# Swapping side chains on a minibinder for a VOC domain-containing protein

The target is a VOC domain-containing protein: MHKSKLAGFIIDCQTPDLEGSAKFWGAALGMKTETFPGEAGKKYIKLQSPVTQLYIEVQTVTHPSRVHLDIETDDIEAEVARLQQLGAKEVERIKTWVIMEAPTGHRFCVVQAEPGSTFDETANRWQE

The starting minibinder is: SREERIRALERELAYARRVFEEADRNYDAAVRRYNENQAQGGGGPDAEEIDDDDRWAMKEFLMYYRRVRRTERLLAEAQ

Every structure and outcome here reflects how a prediction model sees the interface, and none comes from a laboratory measurement.

## Round 1: tyrosine in place of Arg55

The starting design is the first template, meaning the best design so far. It has no reliable placement on the target, so its contacts are unknown. Does tyrosine in place of Arg55, on the binder's second helix, help?

Result: The predicted effect is negative. The placement stays uncertain, leaving no contacts to explain why.

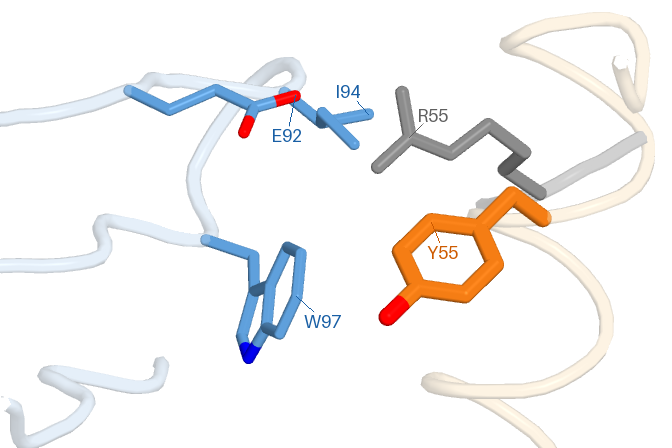
Tyrosine (orange) in place of binder Arg55 (gray), with target Glu92, Ile94 and Trp97 in blue. Throughout, dashed lines are the polar contacts of just the one model drawn; the discussion ignores those that don't recur across predictions.

## Round 2: lysine in place of Arg66

What about lysine in place of Arg66, which keeps the positive charge at another site on that helix?

Result: The variant is inferior by the score. It too lacks a dependable pose, so the cause is unclear.

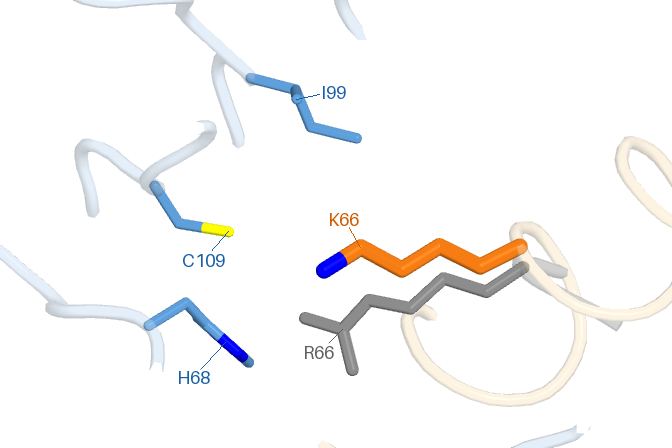
Lysine in place of Arg66, with the old binder overlaid on the new pose beside target His68, Ile99 and Cys109.

## Round 3: asparagine in place of Phe61

Does the second helix benefit from a small, polar asparagine in place of the aromatic Phe61?

Result: No, the predicted effect is negative, and the binder's position remains unresolved.

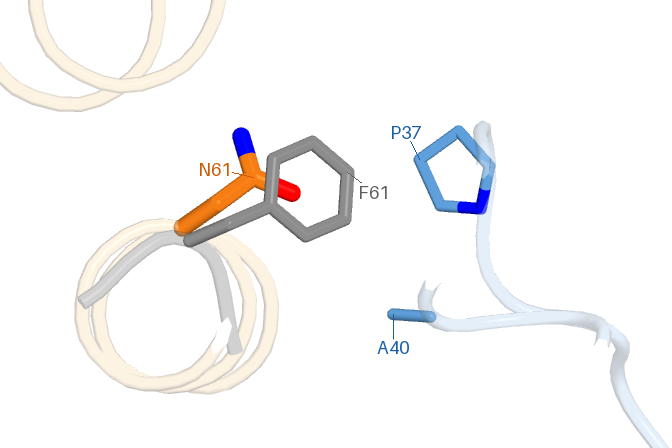
Asparagine in place of Phe61, with target Pro37 and Ala40.

## Round 4: glutamine in place of Lys59

Glutamine in place of Lys59 removes a charge from the same helix while staying polar. How does it fare?

Result: By the score it is inferior to the template, with no trustworthy contacts to interpret.

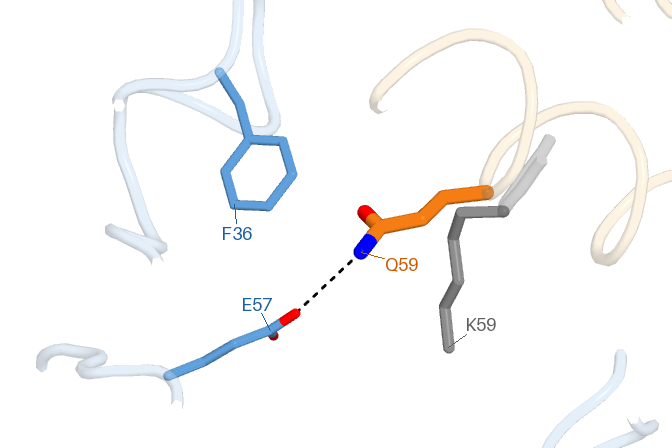
Glutamine in place of Lys59, with the old binder overlaid on the new pose beside target Phe36 and Glu57.

## Round 5: arginine in place of Lys59, lysine in place of Arg66

What if two basic side chains trade places, with arginine in place of Lys59 and lysine in place of Arg66?

Result: The pair has a negative predicted effect. The pose is still doubtful, and the contacts offer no explanation.

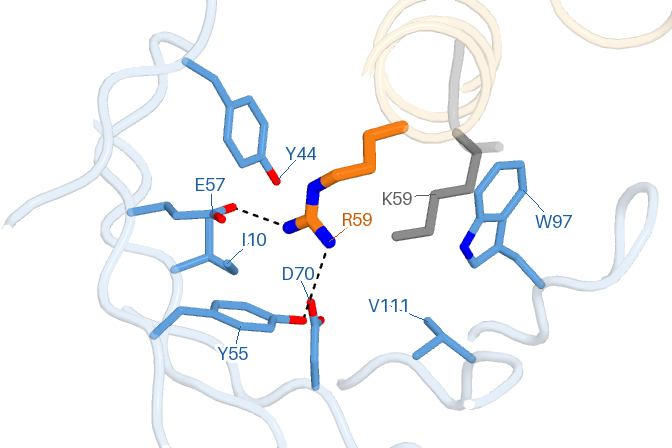
Arginine in place of Lys59, with target residues including Tyr44, Glu57, Asp70 and Trp97.

## Round 6: glycine in place of Leu74

Near the end of the binder's second helix, what does glycine in place of Leu74 do?

Result: The design is inferior by the score. Glycine tends to loosen helices, a possible cause, though no firm pose is available to check.

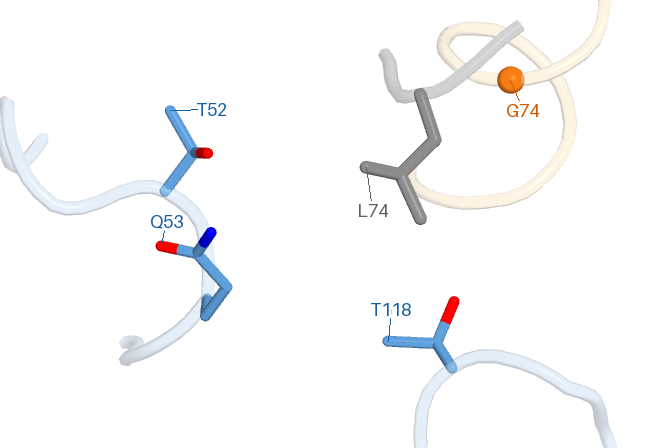
Glycine in place of Leu74, with target Thr52, Gln53 and Thr118.

## Round 7: tryptophan in place of Met58, asparagine in place of Leu74

Tryptophan in place of Met58 adds bulk to the second helix, and asparagine in place of Leu74 adds polarity. Do they help together?

Result: Their predicted effect is negative. With the placement unsettled and both changed at once, neither can be singled out.

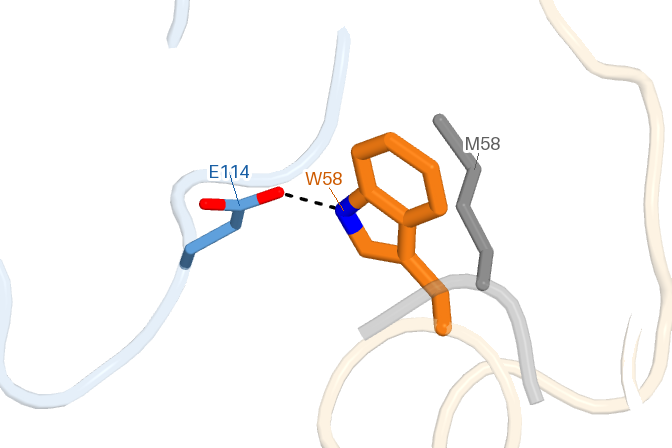
Tryptophan in place of Met58, with the old binder overlaid on the new pose beside target Glu114.

## Round 8: tryptophan in place of Tyr65

Binder Tyr65, also on the second helix, has no known partners. What comes of tryptophan in place of Tyr65?

Result: The predicted effect is positive, and this variant becomes the template. The binder now has a credible pose, with Trp65 resting against target Phe36 and Pro37. Aromatic rings pair well with phenylalanine and proline, and the broader indole probably covers this patch more fully.

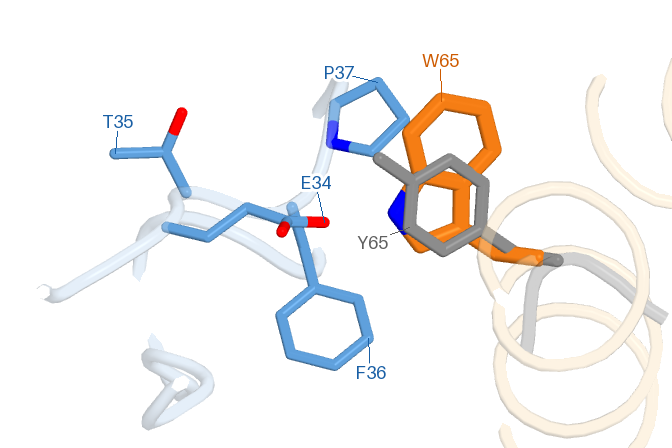
Tryptophan in place of Tyr65, with target Glu34, Thr35, Phe36 and Pro37.

## Round 9: isoleucine in place of Asp52, tryptophan in place of Arg67

On the second helix, binder Asp52 touches target Ile94 but lies near the like-charged Glu92, while binder Arg67 forms a salt bridge with target Glu114. What happens with isoleucine in place of Asp52 and tryptophan in place of Arg67?

Result: The design is far superior by the score, and both swaps join the template. Ile52 keeps the Ile94 contact without the charge repulsion. Trp67 lies against target Glu114 and Pro115, with backbone-mediated hydrogen bonds to both. Binder Met63 also gains contact with target Gln112 and Pro115, and binder Arg70 hydrogen-bonds to the backbone of target Thr52. Less repulsion and more packing may both contribute, but their shares cannot be separated.

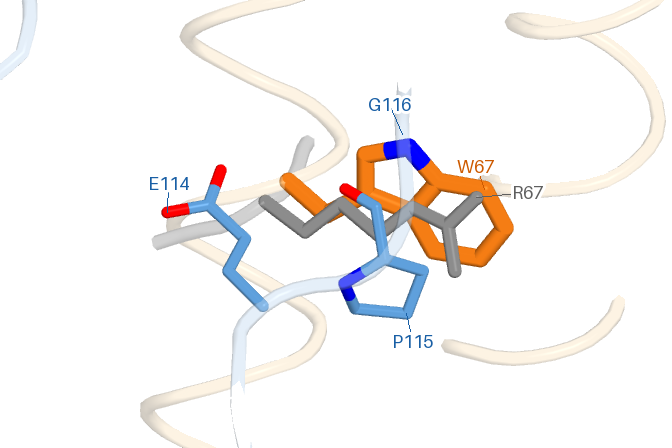
Tryptophan in place of Arg67, with target Glu114, Pro115 and Gly116.

## Round 10: alanine in place of Glu12

Glu12, on the binder's first helix, only grazes target Gly116. Does alanine in place of Glu12 matter?

Result: It does, and the predicted effect is negative. Ala12 has no consistent partner, binder Trp67 and Arg70 lose their packing against target Glu114, and Arg70 loses its bond to target Thr52. The glutamate may help set how the whole binder sits.

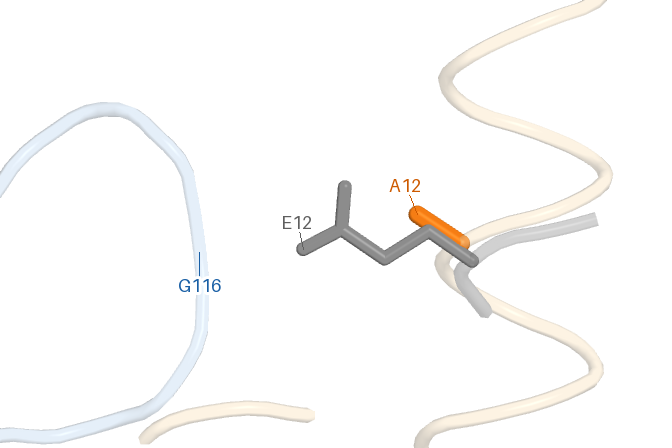
Alanine in place of Glu12, with target Gly116.

## Round 11: glycine in place of Lys59

Binder Lys59 now leans on target Trp97. What follows when glycine in place of Lys59 removes that side chain?

Result: The score is essentially unchanged, and the template keeps lysine. Gly59 makes no lasting contact, suggesting that this packing adds little in the current design.

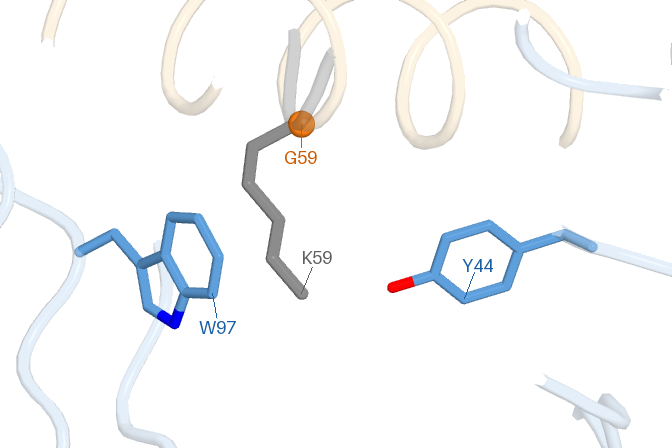
Glycine in place of Lys59, with target Tyr44 and Trp97.

## Round 12: tyrosine in place of Arg66, phenylalanine in place of Arg73

Binder Arg66 touches target Tyr55 and forms a salt bridge with Glu57. Further along the helix, Arg73 meets target Thr52. How do tyrosine in place of Arg66 and phenylalanine in place of Arg73 perform?

Result: The predicted effect is strongly negative. Tyr66 contacts target Phe36, Lys46 and Tyr55 and hydrogen-bonds to Glu57, and binder Trp65 gains packing, but Phe73 finds no stable partner. Binder Asp28 also ends up near the like-charged target Glu39. That repulsion and the lost arginine interactions may outweigh the added packing, though neither swap is tested alone.

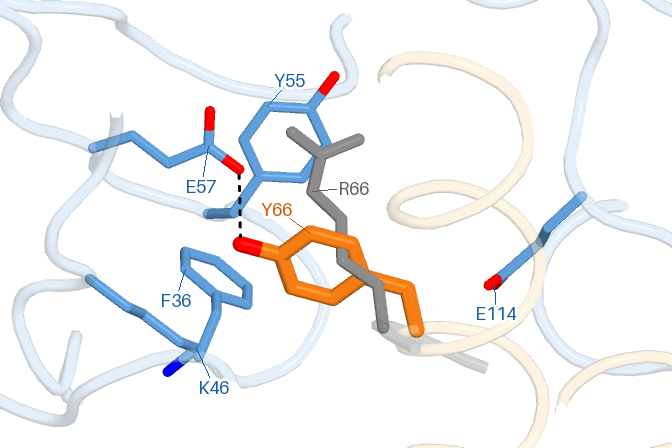
Tyrosine in place of Arg66, with target Phe36, Lys46, Tyr55, Glu57 and Glu114.

## Round 13: alanine in place of Arg69

Arg69, on the binder's second helix, forms a salt bridge with target Glu34. What does alanine in place of Arg69 change?

Result: This variant is inferior by the score. Ala69 scarcely reaches target Glu34 and Lys46. Contacts shift elsewhere too: binder Arg73 gains a hydrogen bond, Arg70 loses one, and Met63 and Trp67 shed some packing. Losing the polar link at position 69 is a plausible cause.

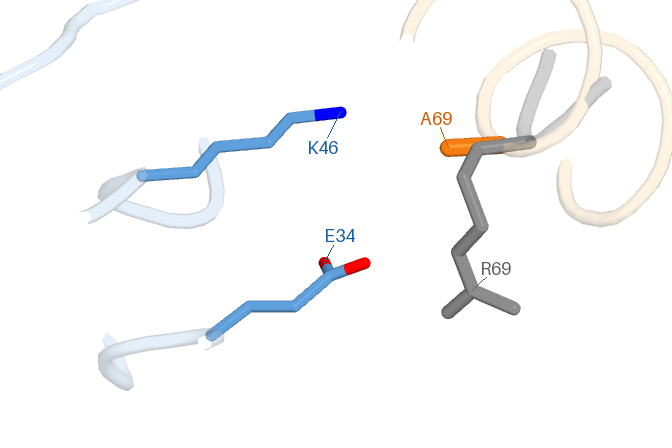
Alanine in place of Arg69, with target Glu34 and Lys46.

## Round 14: glutamate in place of Arg18, threonine in place of Arg69

Binder Arg18, on the first helix, has no regular target contact, while Arg69 pairs with target Glu34. What about glutamate in place of Arg18 with threonine in place of Arg69?

Result: The predicted effect is about neutral, so neither swap is kept. Glu18 stays out of the interface, Thr69 hydrogen-bonds to target Lys46, and binder Arg73 bonds to the backbone of target Ser49. Threonine's polar link, which alanine cannot offer, may offset the lost bridge, although Glu18 could also play a part.

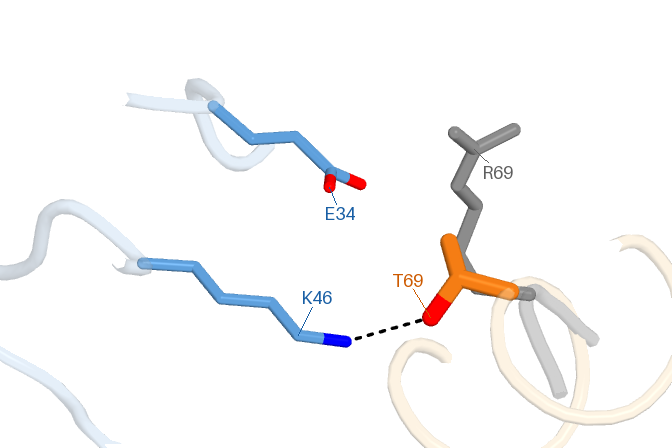
Threonine in place of Arg69, with target Glu34 and Lys46.

## Round 15: valine in place of Tyr27

Tyr27, on the binder's first helix, sits against target Glu39 and Ala40. How does a smaller valine in place of Tyr27 compare?

Result: It scores about level, and the template stands. Val27 touches only Glu39, while binder Met58 picks up both target residues, perhaps compensating for the missing ring. Binder Arg70 switches its hydrogen bond from target Thr52 to Thr118.

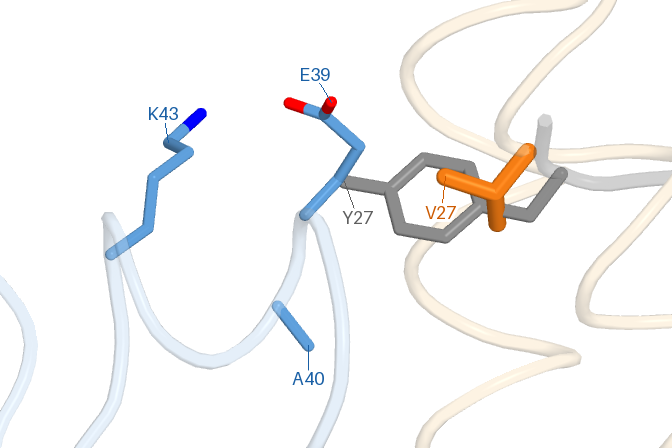
Valine in place of Tyr27, with target Glu39, Ala40 and Lys43.

## Round 16: methionine in place of Arg73

Binder Arg73 rests on target Thr52. Does an uncharged methionine in place of Arg73 make a difference?

Result: There is no clear change by the score, so arginine stays. Met73 keeps the same contact, which suggests that a long, flexible chain matters more here than charge.

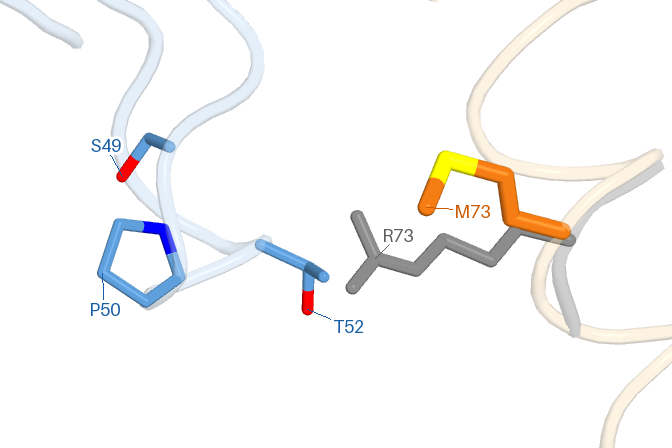
Methionine in place of Arg73, with target Ser49, Pro50 and Thr52.

## Round 17: glutamate in place of Arg66

Binder Arg66 still touches target Tyr55 and pairs with Glu57. What happens when glutamate in place of Arg66 reverses the charge?

Result: The variant is superior by the score and becomes the template. Glu66 keeps the Tyr55 contact and forms a salt bridge with target Lys46, despite the like-charged Glu57 nearby. On the binder's first helix, Arg5 gains a salt bridge with target Glu121, and Glu12 hydrogen-bonds to target Thr118. Binder Met63 and Trp67 give up some contacts around target Glu114 and Pro115. The Lys46 pairing and closer engagement of the first helix seem to outweigh those costs.

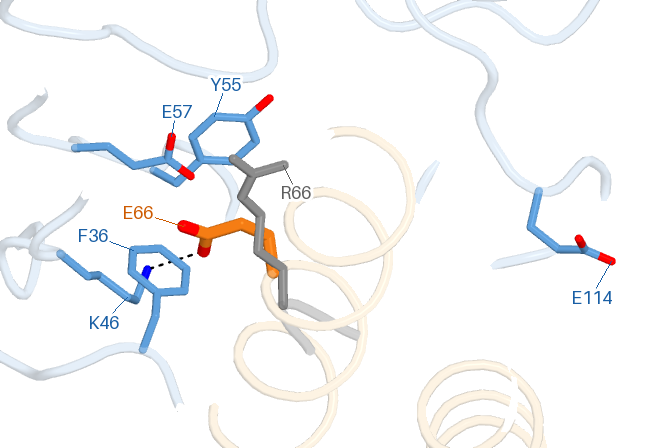
Glutamate in place of Arg66, with target Phe36, Lys46, Tyr55, Glu57 and Glu114.

## Round 18: alanine in place of Phe61

Binder Phe61 covers target Pro37 and Ala40. What is the effect of alanine in place of Phe61?

Result: The predicted effect is roughly neutral, and phenylalanine is retained. Ala61 has no persistent contact, and the new polar links from binder Arg5 and Glu12 disappear. However, binder Phe20 now reaches target Pro37 and binder Leu62 reaches Ala40, so neighbors may be filling the gap.

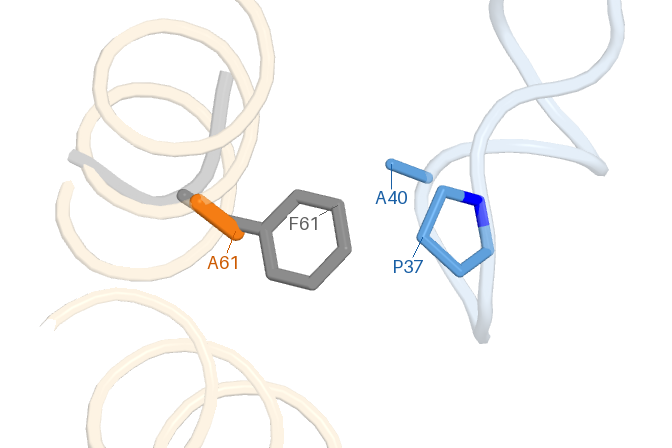
Alanine in place of Phe61, with target Pro37 and Ala40.

## The best design

The best design carries isoleucine in place of Asp52, tryptophan in place of Tyr65, glutamate in place of Arg66 and tryptophan in place of Arg67. It is far superior to the start by the score, and its interface is predicted with confidence.

Its sequence is: SREERIRALERELAYARRVFEEADRNYDAAVRRYNENQAQGGGGPDAEEIDIDDRWAMKEFLMYWEWVRRTERLLAEAQ

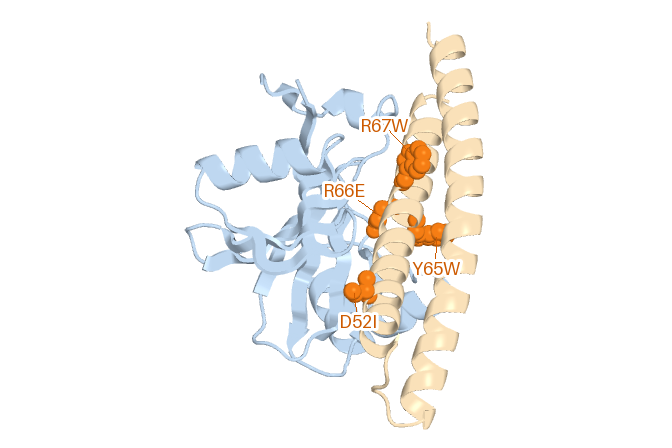
The whole final complex, with the target pale blue, the binder pale orange and the side chains that differ from the start as orange spheres.

## What this target wants from a binder

The predictions favor an interface carried mainly by the binder's second helix. The clearest preferences, each from a single swap, are tryptophan at 65 against target Phe36 and Pro37, and glutamate at 66 facing target Lys46. Isoleucine at 52 and tryptophan at 67 are favored as a pair. In the final model Trp67 lies against target Glu114 and Ser117, while Ile52 is no longer among the steady contacts. Binder Trp56 along target Ile94 to Trp97, and binder Arg70 paired with target Glu72, also feature, though neither is varied.

Around this core, the predictions favor glutamate at binder position 12, near target Thr118, and a polar side chain at 69 that can reach target Glu34 or Lys46. Position 73 accepts a long chain with or without charge. Positions 27, 59 and 61 each tolerate a smaller residue once the binder has a defined pose, although glutamine at 59 and asparagine at 61 are disfavored in the starting design.

The computed outcomes argue against alanine at 12 or 69, glycine at 74, tyrosine at 55, lysine at 66 and especially tyrosine at 66 combined with phenylalanine at 73. Extra contacts at one site do not ensure tighter predicted binding, so judge each swap by what happens across the whole interface.